User: The target is a UPF0175 family protein from Helicobacter.

Its sequence: MKTIQLSVPDEMATLIGNADEQAQILQKALLLYPRIKDQSISYGRAAEILGMKKLDLLDIYGQIGIPIIDYSVAEAQVDLECLKKILKTKPH

The starting minibinder, 66 residues long: GPKKPTPEEAEKIARLHVQFAKYQFKKYAKEVGPEALIAKIPILLVAIGYRFYALVTDVDPKDLFQ

Predicted starting complex, target first:
């Protein structure tokens, strides 16, 4: 366990200070989220760092409305074309 | 053998799946319009399911083609 210092606005320090255990978990998950978004770590690795199950971390992000998967119709169509190829190709 | 989720895990998975599907269908309705979306719903549910499976099992989407 390490403590780091962050320079934050005074009102931010007041709002996040004295957080209970559940609020602290959410705060740590949110601080770590940019590294998931920029692909430095996976959701699975983030859960390991935080000492929780991956599904529980995904549930935390989902409860606050983070779109944990977000892709376009065009991307979905590419996935479907690839899936059609897999389903037509028999394993050898 | 294959892992089965506990009842608690299954409920979390179902909530996340529903939330993800709602988000994606709202996005698709904006992109293509509701009439075009209706014809694609079964196919898009399959694509959504594979992406959600990859997320829950920590599978790289590129590995879906192995």
């Amino acid at each position: 366990m390490k403590t780091i210092q962050l320079s934050v606005p005074d009102e931010m320090a007041t709002l996040i200070g004295n957080a209970d255990e559940q609020a602290q978990i959410l705060q740590k998950a949110l601080l770590l989220y940019p590294r998931i978004k920029d692909q430095s770590i996976s959701y699975g690795r983030a859960a390991e760092i935080l000492g929780m199950k991956k599904l529980d971390l995904l549930d935390i992000y989902g409860q606050i409305g983070i779109p944990i998967i977000d892709y376009s119709v065009a991307e979905a169509q590419v996935d479907l074309e690839c899936l059609k190829k897999i389903l037509k190709t028999k394993p050898h | 053998g294959p892992k089965k989720p506990t009842p608690e895990e299954a409920e979390k998975i179902a909530r996340l799946h529903v939330q993800f599907a709602k988000y994606q269908f709202k996005k698709y309705a904006k992109e293509v319009g509701p009439e075009a979306l209706i014809a694609k719903i079964p196919i898009l549910l399959v694509a959504i399911g594979y992406r959600f499976y990859a997320l829950v099992t920590d599978v790289d989407p590129k590995d879906l083609f192995q």

What is the site like?

Reply: On the target, a loop from Gly65 to Ser72 lies between helical surfaces, one carrying Leu55, Asp56, Leu58 and Asp59, the other Asp79, Leu80 and Leu83. The binder meets them with two helices and a tail. All structures and outcomes here are a model's predictions, plausible but untested by experiment.

User: Assume Y23H/T57Y is introduced into the binder. Is binding predicted to drop?

Reply: No, it's predicted to rise. Like the tyrosine, His23 rests against target Pro67 and hydrogen-bonds to Asp70, while position 57 has no lasting contact either way. The contacts don't explain the gain, but both mutations carry forward.

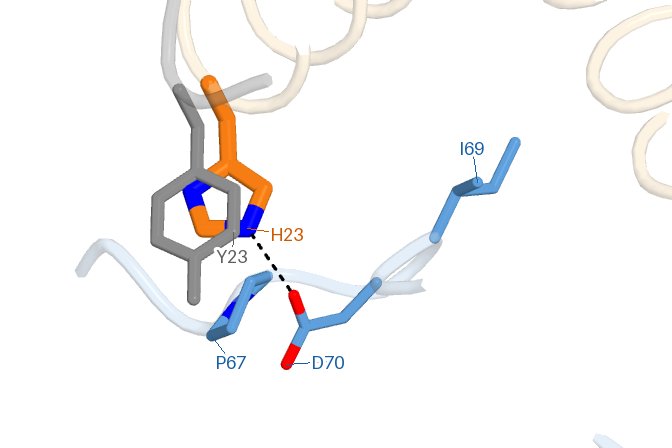
Y23H beside target Pro67, Ile69 and Asp70, with the old side chain gray, the new one orange and target residues blue. Only one of the repeated predictions is pictured each time, with dashes for its possible hydrogen bonds; the text goes by what most predictions agree on, which may be fewer bonds.

User: Up, down, or flat against the best design so far: binding after Q19S/V56A?

Reply: Down, by prediction. Binder Gln19 lies against target Gly62, and binder Val56 grazes target Lys54. Shorter side chains may lose that fit, though the variant can't be placed reliably.

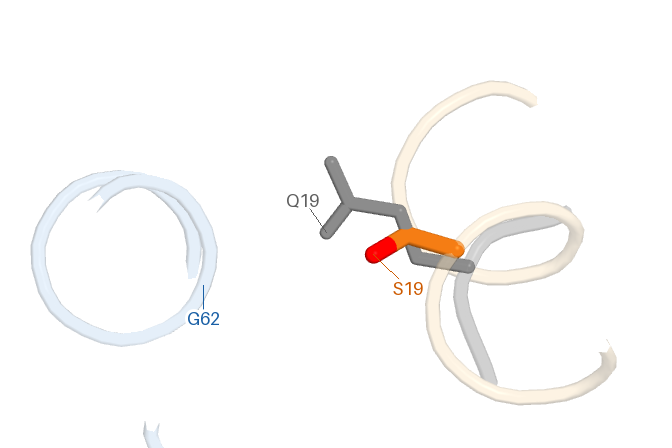
Q19S beside target Gly62.

User: How does H23R/Y28I affect recognition of the target?

Reply: Predicted recognition suffers. Arg23 trades the hydrogen bond to target Asp70 for one to the Gly65 backbone. Ile28 keeps target Val73 but loses Ser72 and Ala76, and binder Glu31 loses its hydrogen bond to the Val73 backbone. Either mutation could be responsible.

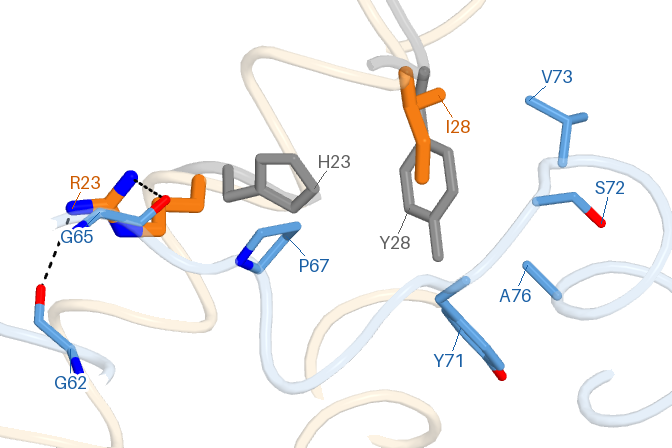
H23R/Y28I with target residues including Gly65, Pro67, Ser72, Val73 and Ala76.

User: Suppose L16S/E31A is made. Is binding expected to fall?

Reply: Yes, it's expected to fall sharply, with no dependable pose. Binder Leu16 sits against target Leu58 and Asp59, and binder Glu31 hydrogen-bonds to the target's Val73 backbone, so the pair probably removes both nonpolar cover and a polar anchor.

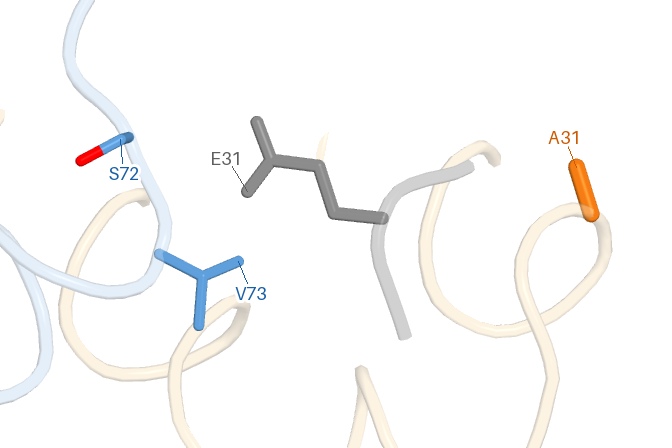
E31A near target Ser72 and Val73, with the variant laid onto the earlier design's pose.

User: Up, down, or flat: binding after F65W?

Reply: Flat, as modelled. In the binder's tail, Phe65 touches target Asp79, Cys82 and Leu83. Tryptophan also reaches Ile86, to no evident benefit.

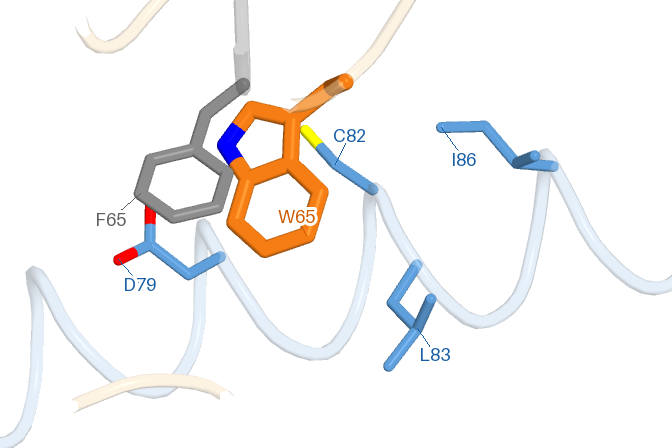
F65W with target Asp79, Cys82, Leu83 and Ile86.

User: What does F65I do to recognition?

Reply: Predicted recognition looks essentially the same. Isoleucine gives up target Asp79 and Cys82, keeps Leu83 and adds Ile86, suggesting that a ring is optional here. Binder Phe65 stays.

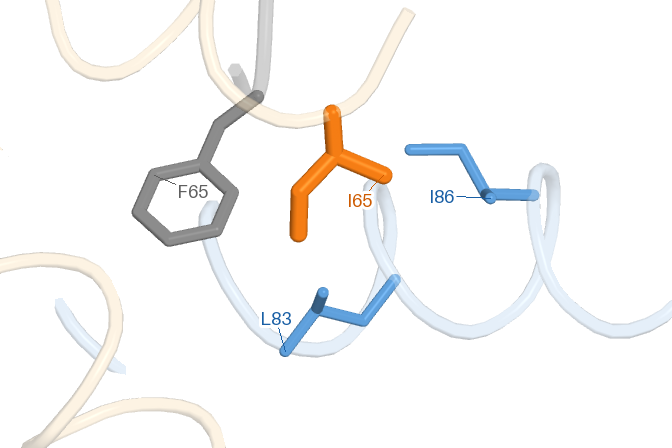
F65I near target Leu83 and Ile86, with the old binder laid onto the new pose.

User: Assume K12N/E31K is introduced. Is binding predicted to drop?

Reply: Yes, a steep drop is predicted, and the pose is uncertain. Asparagine can't reproduce the salt bridge from binder Lys12 to target Asp56, and lysine is probably a poor substitute for binder Glu31 at the target's Val73 backbone.

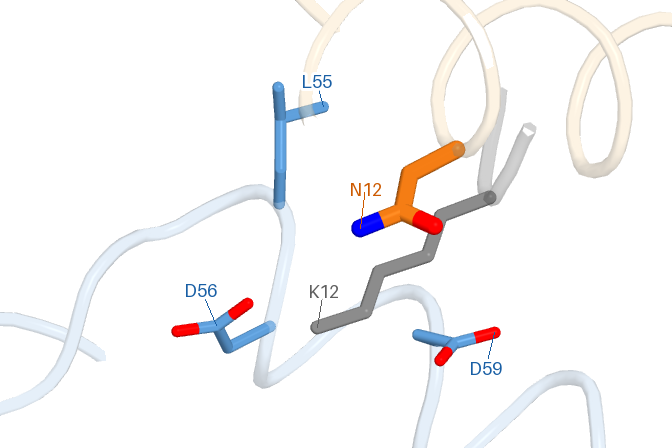
K12N with target Leu55, Asp56 and Asp59.

User: Up, down, or flat after the binder mutation L55V?

Reply: Flat, by prediction. On the second helix, valine keeps target Tyr43, Leu58 and the backbone hydrogen bond to Lys54, but no longer reaches Ile68 or Ile69. Contacts elsewhere are both gained and lost, perhaps evening things out. The leucine stays.

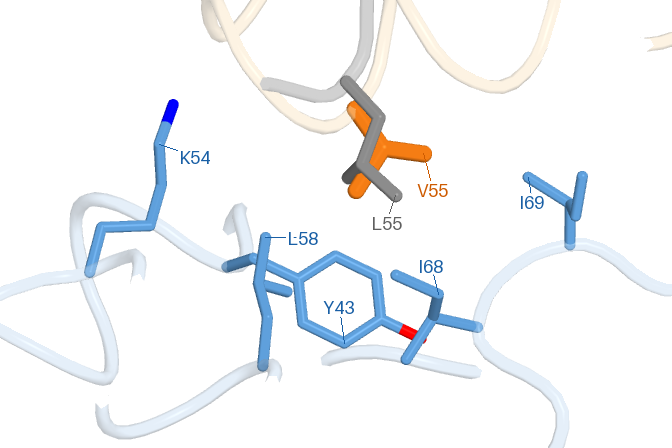
L55V among target Tyr43, Lys54, Leu58, Ile68 and Ile69.

User: I wonder how F20A affects recognition.

Reply: Predicted recognition improves greatly, making this the best design so far. On the first helix, Ala20 touches target Ile69 as the phenylalanine does. Binder Leu16 now reaches target Ile68, while binder Gln24 gains target Ile69 and a hydrogen bond to the Asp70 backbone. Removing the bulky ring probably lets the helix settle against the loop.

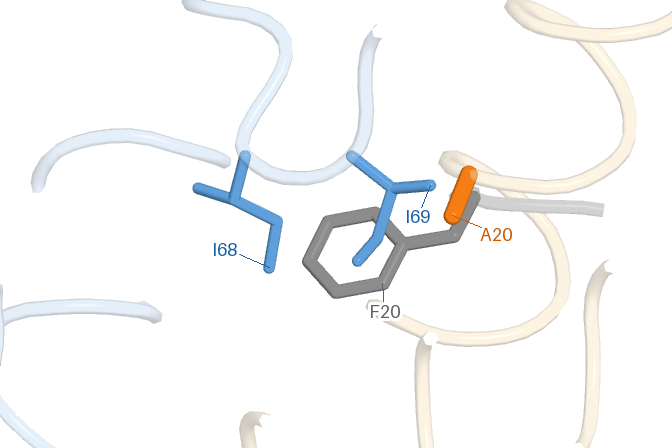
F20A beside target Ile68 and Ile69.

User: Suppose I48W/L55W is added. Is binding expected to weaken?

Reply: Yes, it's expected to weaken severely. Binder Ile48 makes a backbone hydrogen bond to target Tyr71, and binder Leu55 nestles among target Tyr43, Leu58, Ile68 and Ile69. Two tryptophans may overcrowd this face, but there is no trustworthy pose to check.

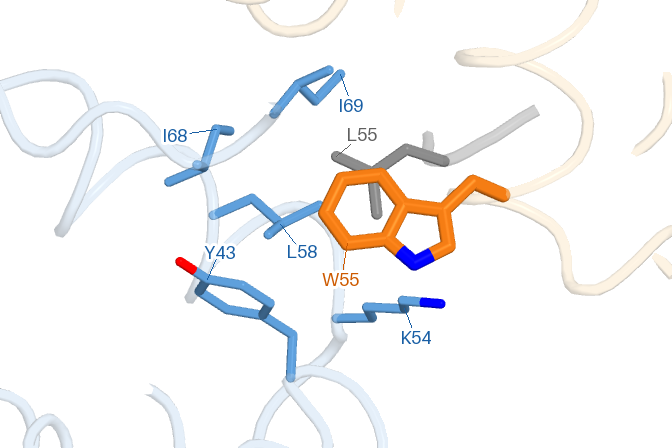
L55W among target Tyr43, Lys54, Leu58, Ile68 and Ile69.

User: Up, down, or flat: binding after I43W?

Reply: Flat, as computed. Binder Ile43 leans on target Leu80, and tryptophan adds Ala76 and Gln77. The wider contact brings no clear advantage, so it isn't kept.

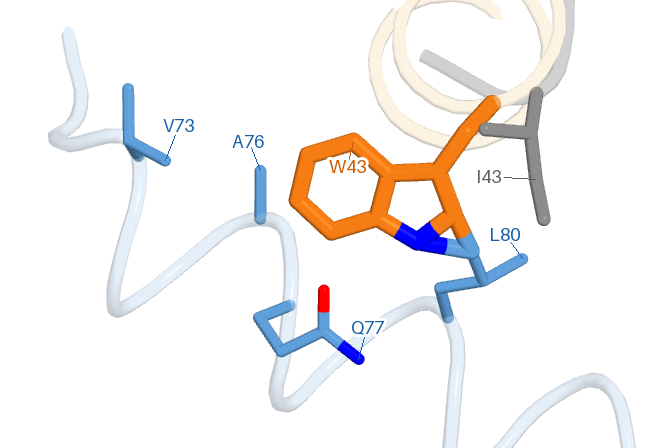
I43W with target Val73, Ala76, Gln77 and Leu80.

User: How does recognition respond to K12Y/Q66M?

Reply: It's predicted to suffer badly. Tyr12 hydrogen-bonds to target Asp56 and Asp59 but forfeits lysine's salt bridge, and the bridge from binder Glu9 to target Lys53 also goes. Met66 just brushes target Ile86, where glutamine has no lasting contact. Lost charge pairing is a plausible cause.

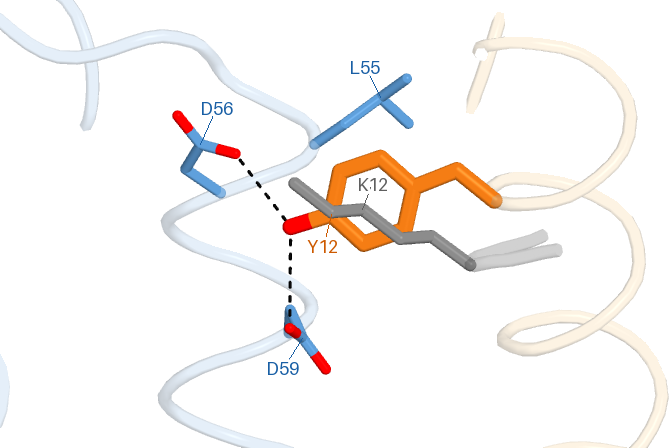
K12Y with target Leu55, Asp56 and Asp59.

User: Assume Q24F/L55F is introduced. Is binding predicted to drop?

Reply: No, it's predicted to stay level. Phe55 preserves leucine's contacts. Phe24 lies against target Tyr71 and Ala76 without glutamine's hydrogen bonds to the loop backbone, and binder His23 and Lys27 let go of target Asp70. New contacts with target Tyr71 and Leu83 may compensate. Neither mutation is kept.

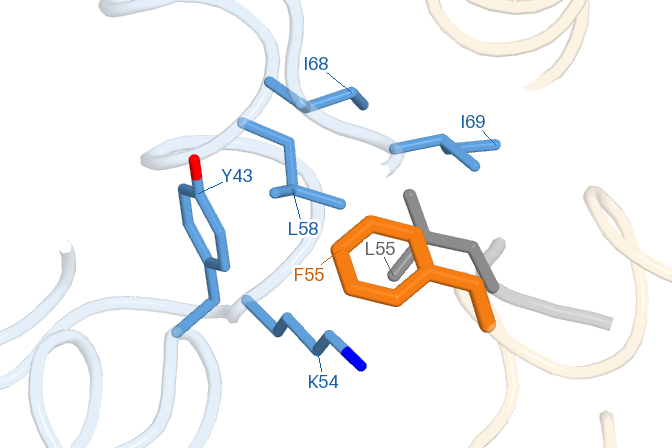
L55F among target Tyr43, Lys54, Leu58, Ile68 and Ile69.

User: Up, down, or flat after E9L/Q19I?

Reply: Far down, by prediction. Leu9 still touches target Leu55 but loses the salt bridge to Lys53. Ile19 loses glutamine's hydrogen bond to the target's Gly62 backbone and finds no stable partner. Both polar losses may contribute.

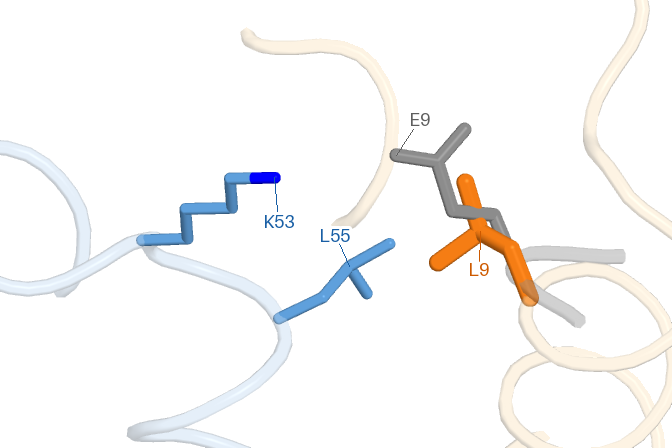
E9L beside target Lys53 and Leu55.

User: What effect does L64T have on recognition?

Reply: Essentially none is predicted. Neither side chain at this tail position stays in contact with the target, and the leucine is retained.

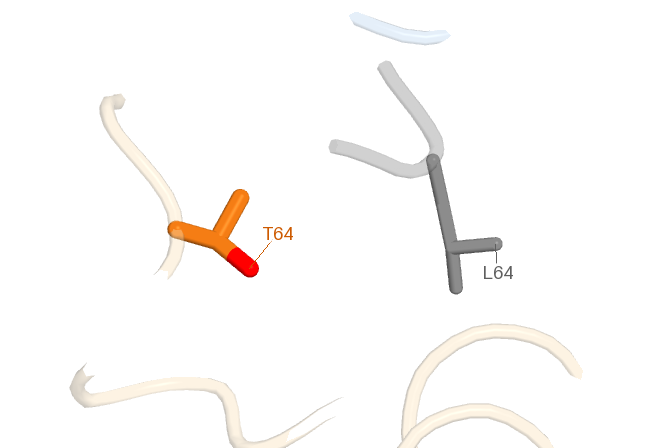
L64T, with the old binder laid onto the new pose and no target residue close enough to draw.

User: Suppose F52L is made. Is binding expected to fall?

Reply: No, it's expected to rise, and the mutation carries forward. Leu52, on the second helix, keeps the contact with target Ile69. Binder Gln19 moves its hydrogen bond from the target's Gly62 backbone to that of Ile66, binder Lys27 gains one to the target's Tyr71 backbone, and binder Tyr28 reaches target Gln77. The smaller side chain may seat the loop better, outweighing losses that include binder Glu9's salt bridge.

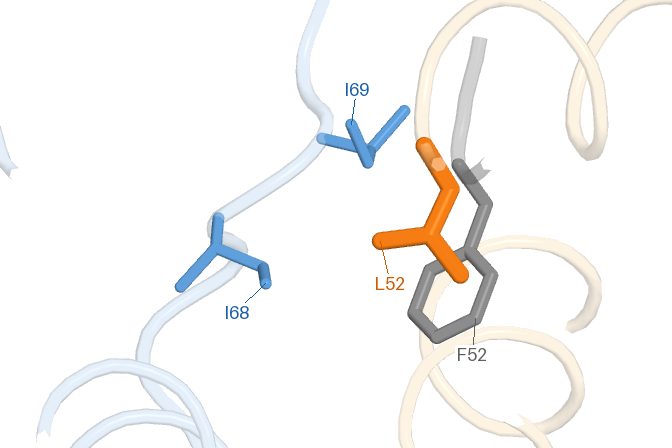
F52L beside target Ile68 and Ile69.

User: Up, down, or flat: binding after H23E/K40V?

Reply: Sharply down, as modelled. Glu23 loses histidine's hydrogen bond to target Asp70 and only skims Pro67, possibly because the two acids repel. Val40 keeps target Leu80 and removes a positive charge near Lys84, but any benefit fails to rescue the pair.

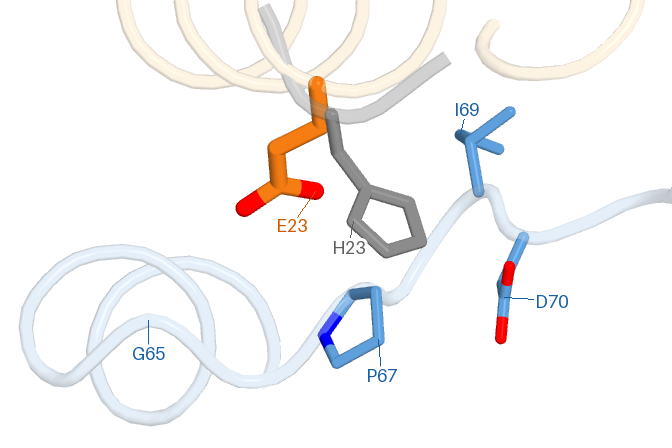
H23E with target Gly65, Pro67, Ile69 and Asp70.

User: I wonder what R15I/L16K does to recognition.

Reply: Predicted recognition suffers heavily, and the binder's placement is unreliable. Isoleucine can't replace the salt bridge from binder Arg15 to target Asp59, and lysine probably sits poorly where binder Leu16 meets the target's nonpolar Leu58 and Ile68.

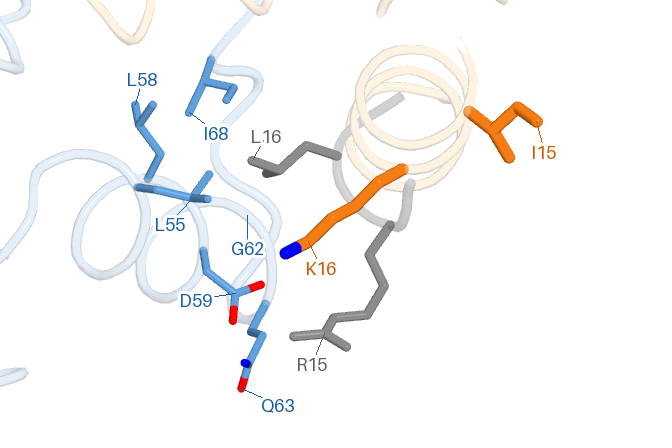
R15I/L16K near target Leu58, Asp59 and Ile68, with the variant laid onto the earlier design's pose.

User: Which design is best overall?

Reply: The one carrying F20A/Y23H/F52L/T57Y, predicted to bind far better than the start, with a confidently modelled interface.

Its sequence: GPKKPTPEEAEKIARLHVQAAKHQFKKYAKEVGPEALIAKIPILLVAIGYRLYALVYDVDPKDLFQ

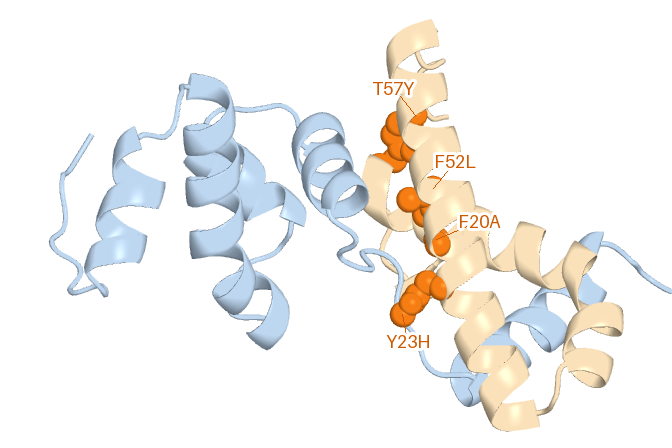
The final complex, with the target pale blue, the binder pale orange and side chains that differ from the start as orange spheres.

User: What does this target want from a binder?

Reply: The predictions favor modest nonpolar side chains against target Ile69: alanine at binder position 20 and leucine at 52 each beat phenylalanine as single mutations. Around them, binder Gln19, His23, Gln24 and Lys27 make polar contacts with the target's loop, while binder Leu16 and Leu55 cover target Leu58 and Ile68.

They also favor positive charges at binder positions 12 and 15, facing target Asp56 and Asp59, and glutamate at 31, though that evidence comes from paired mutations. Binder Arg51 and Asp58 pair with target Asp79 and Lys54, but no variant tests them. Binder positions 43, 55 and 65 accept other hydrophobic side chains without clear gain.

With the same caution about pairs, the predictions argue against removing those positive charges, putting polar residues at binder position 16 or either arginine or glutamate at 23, replacing Gln19 with serine or isoleucine, and placing tryptophans at both 48 and 55.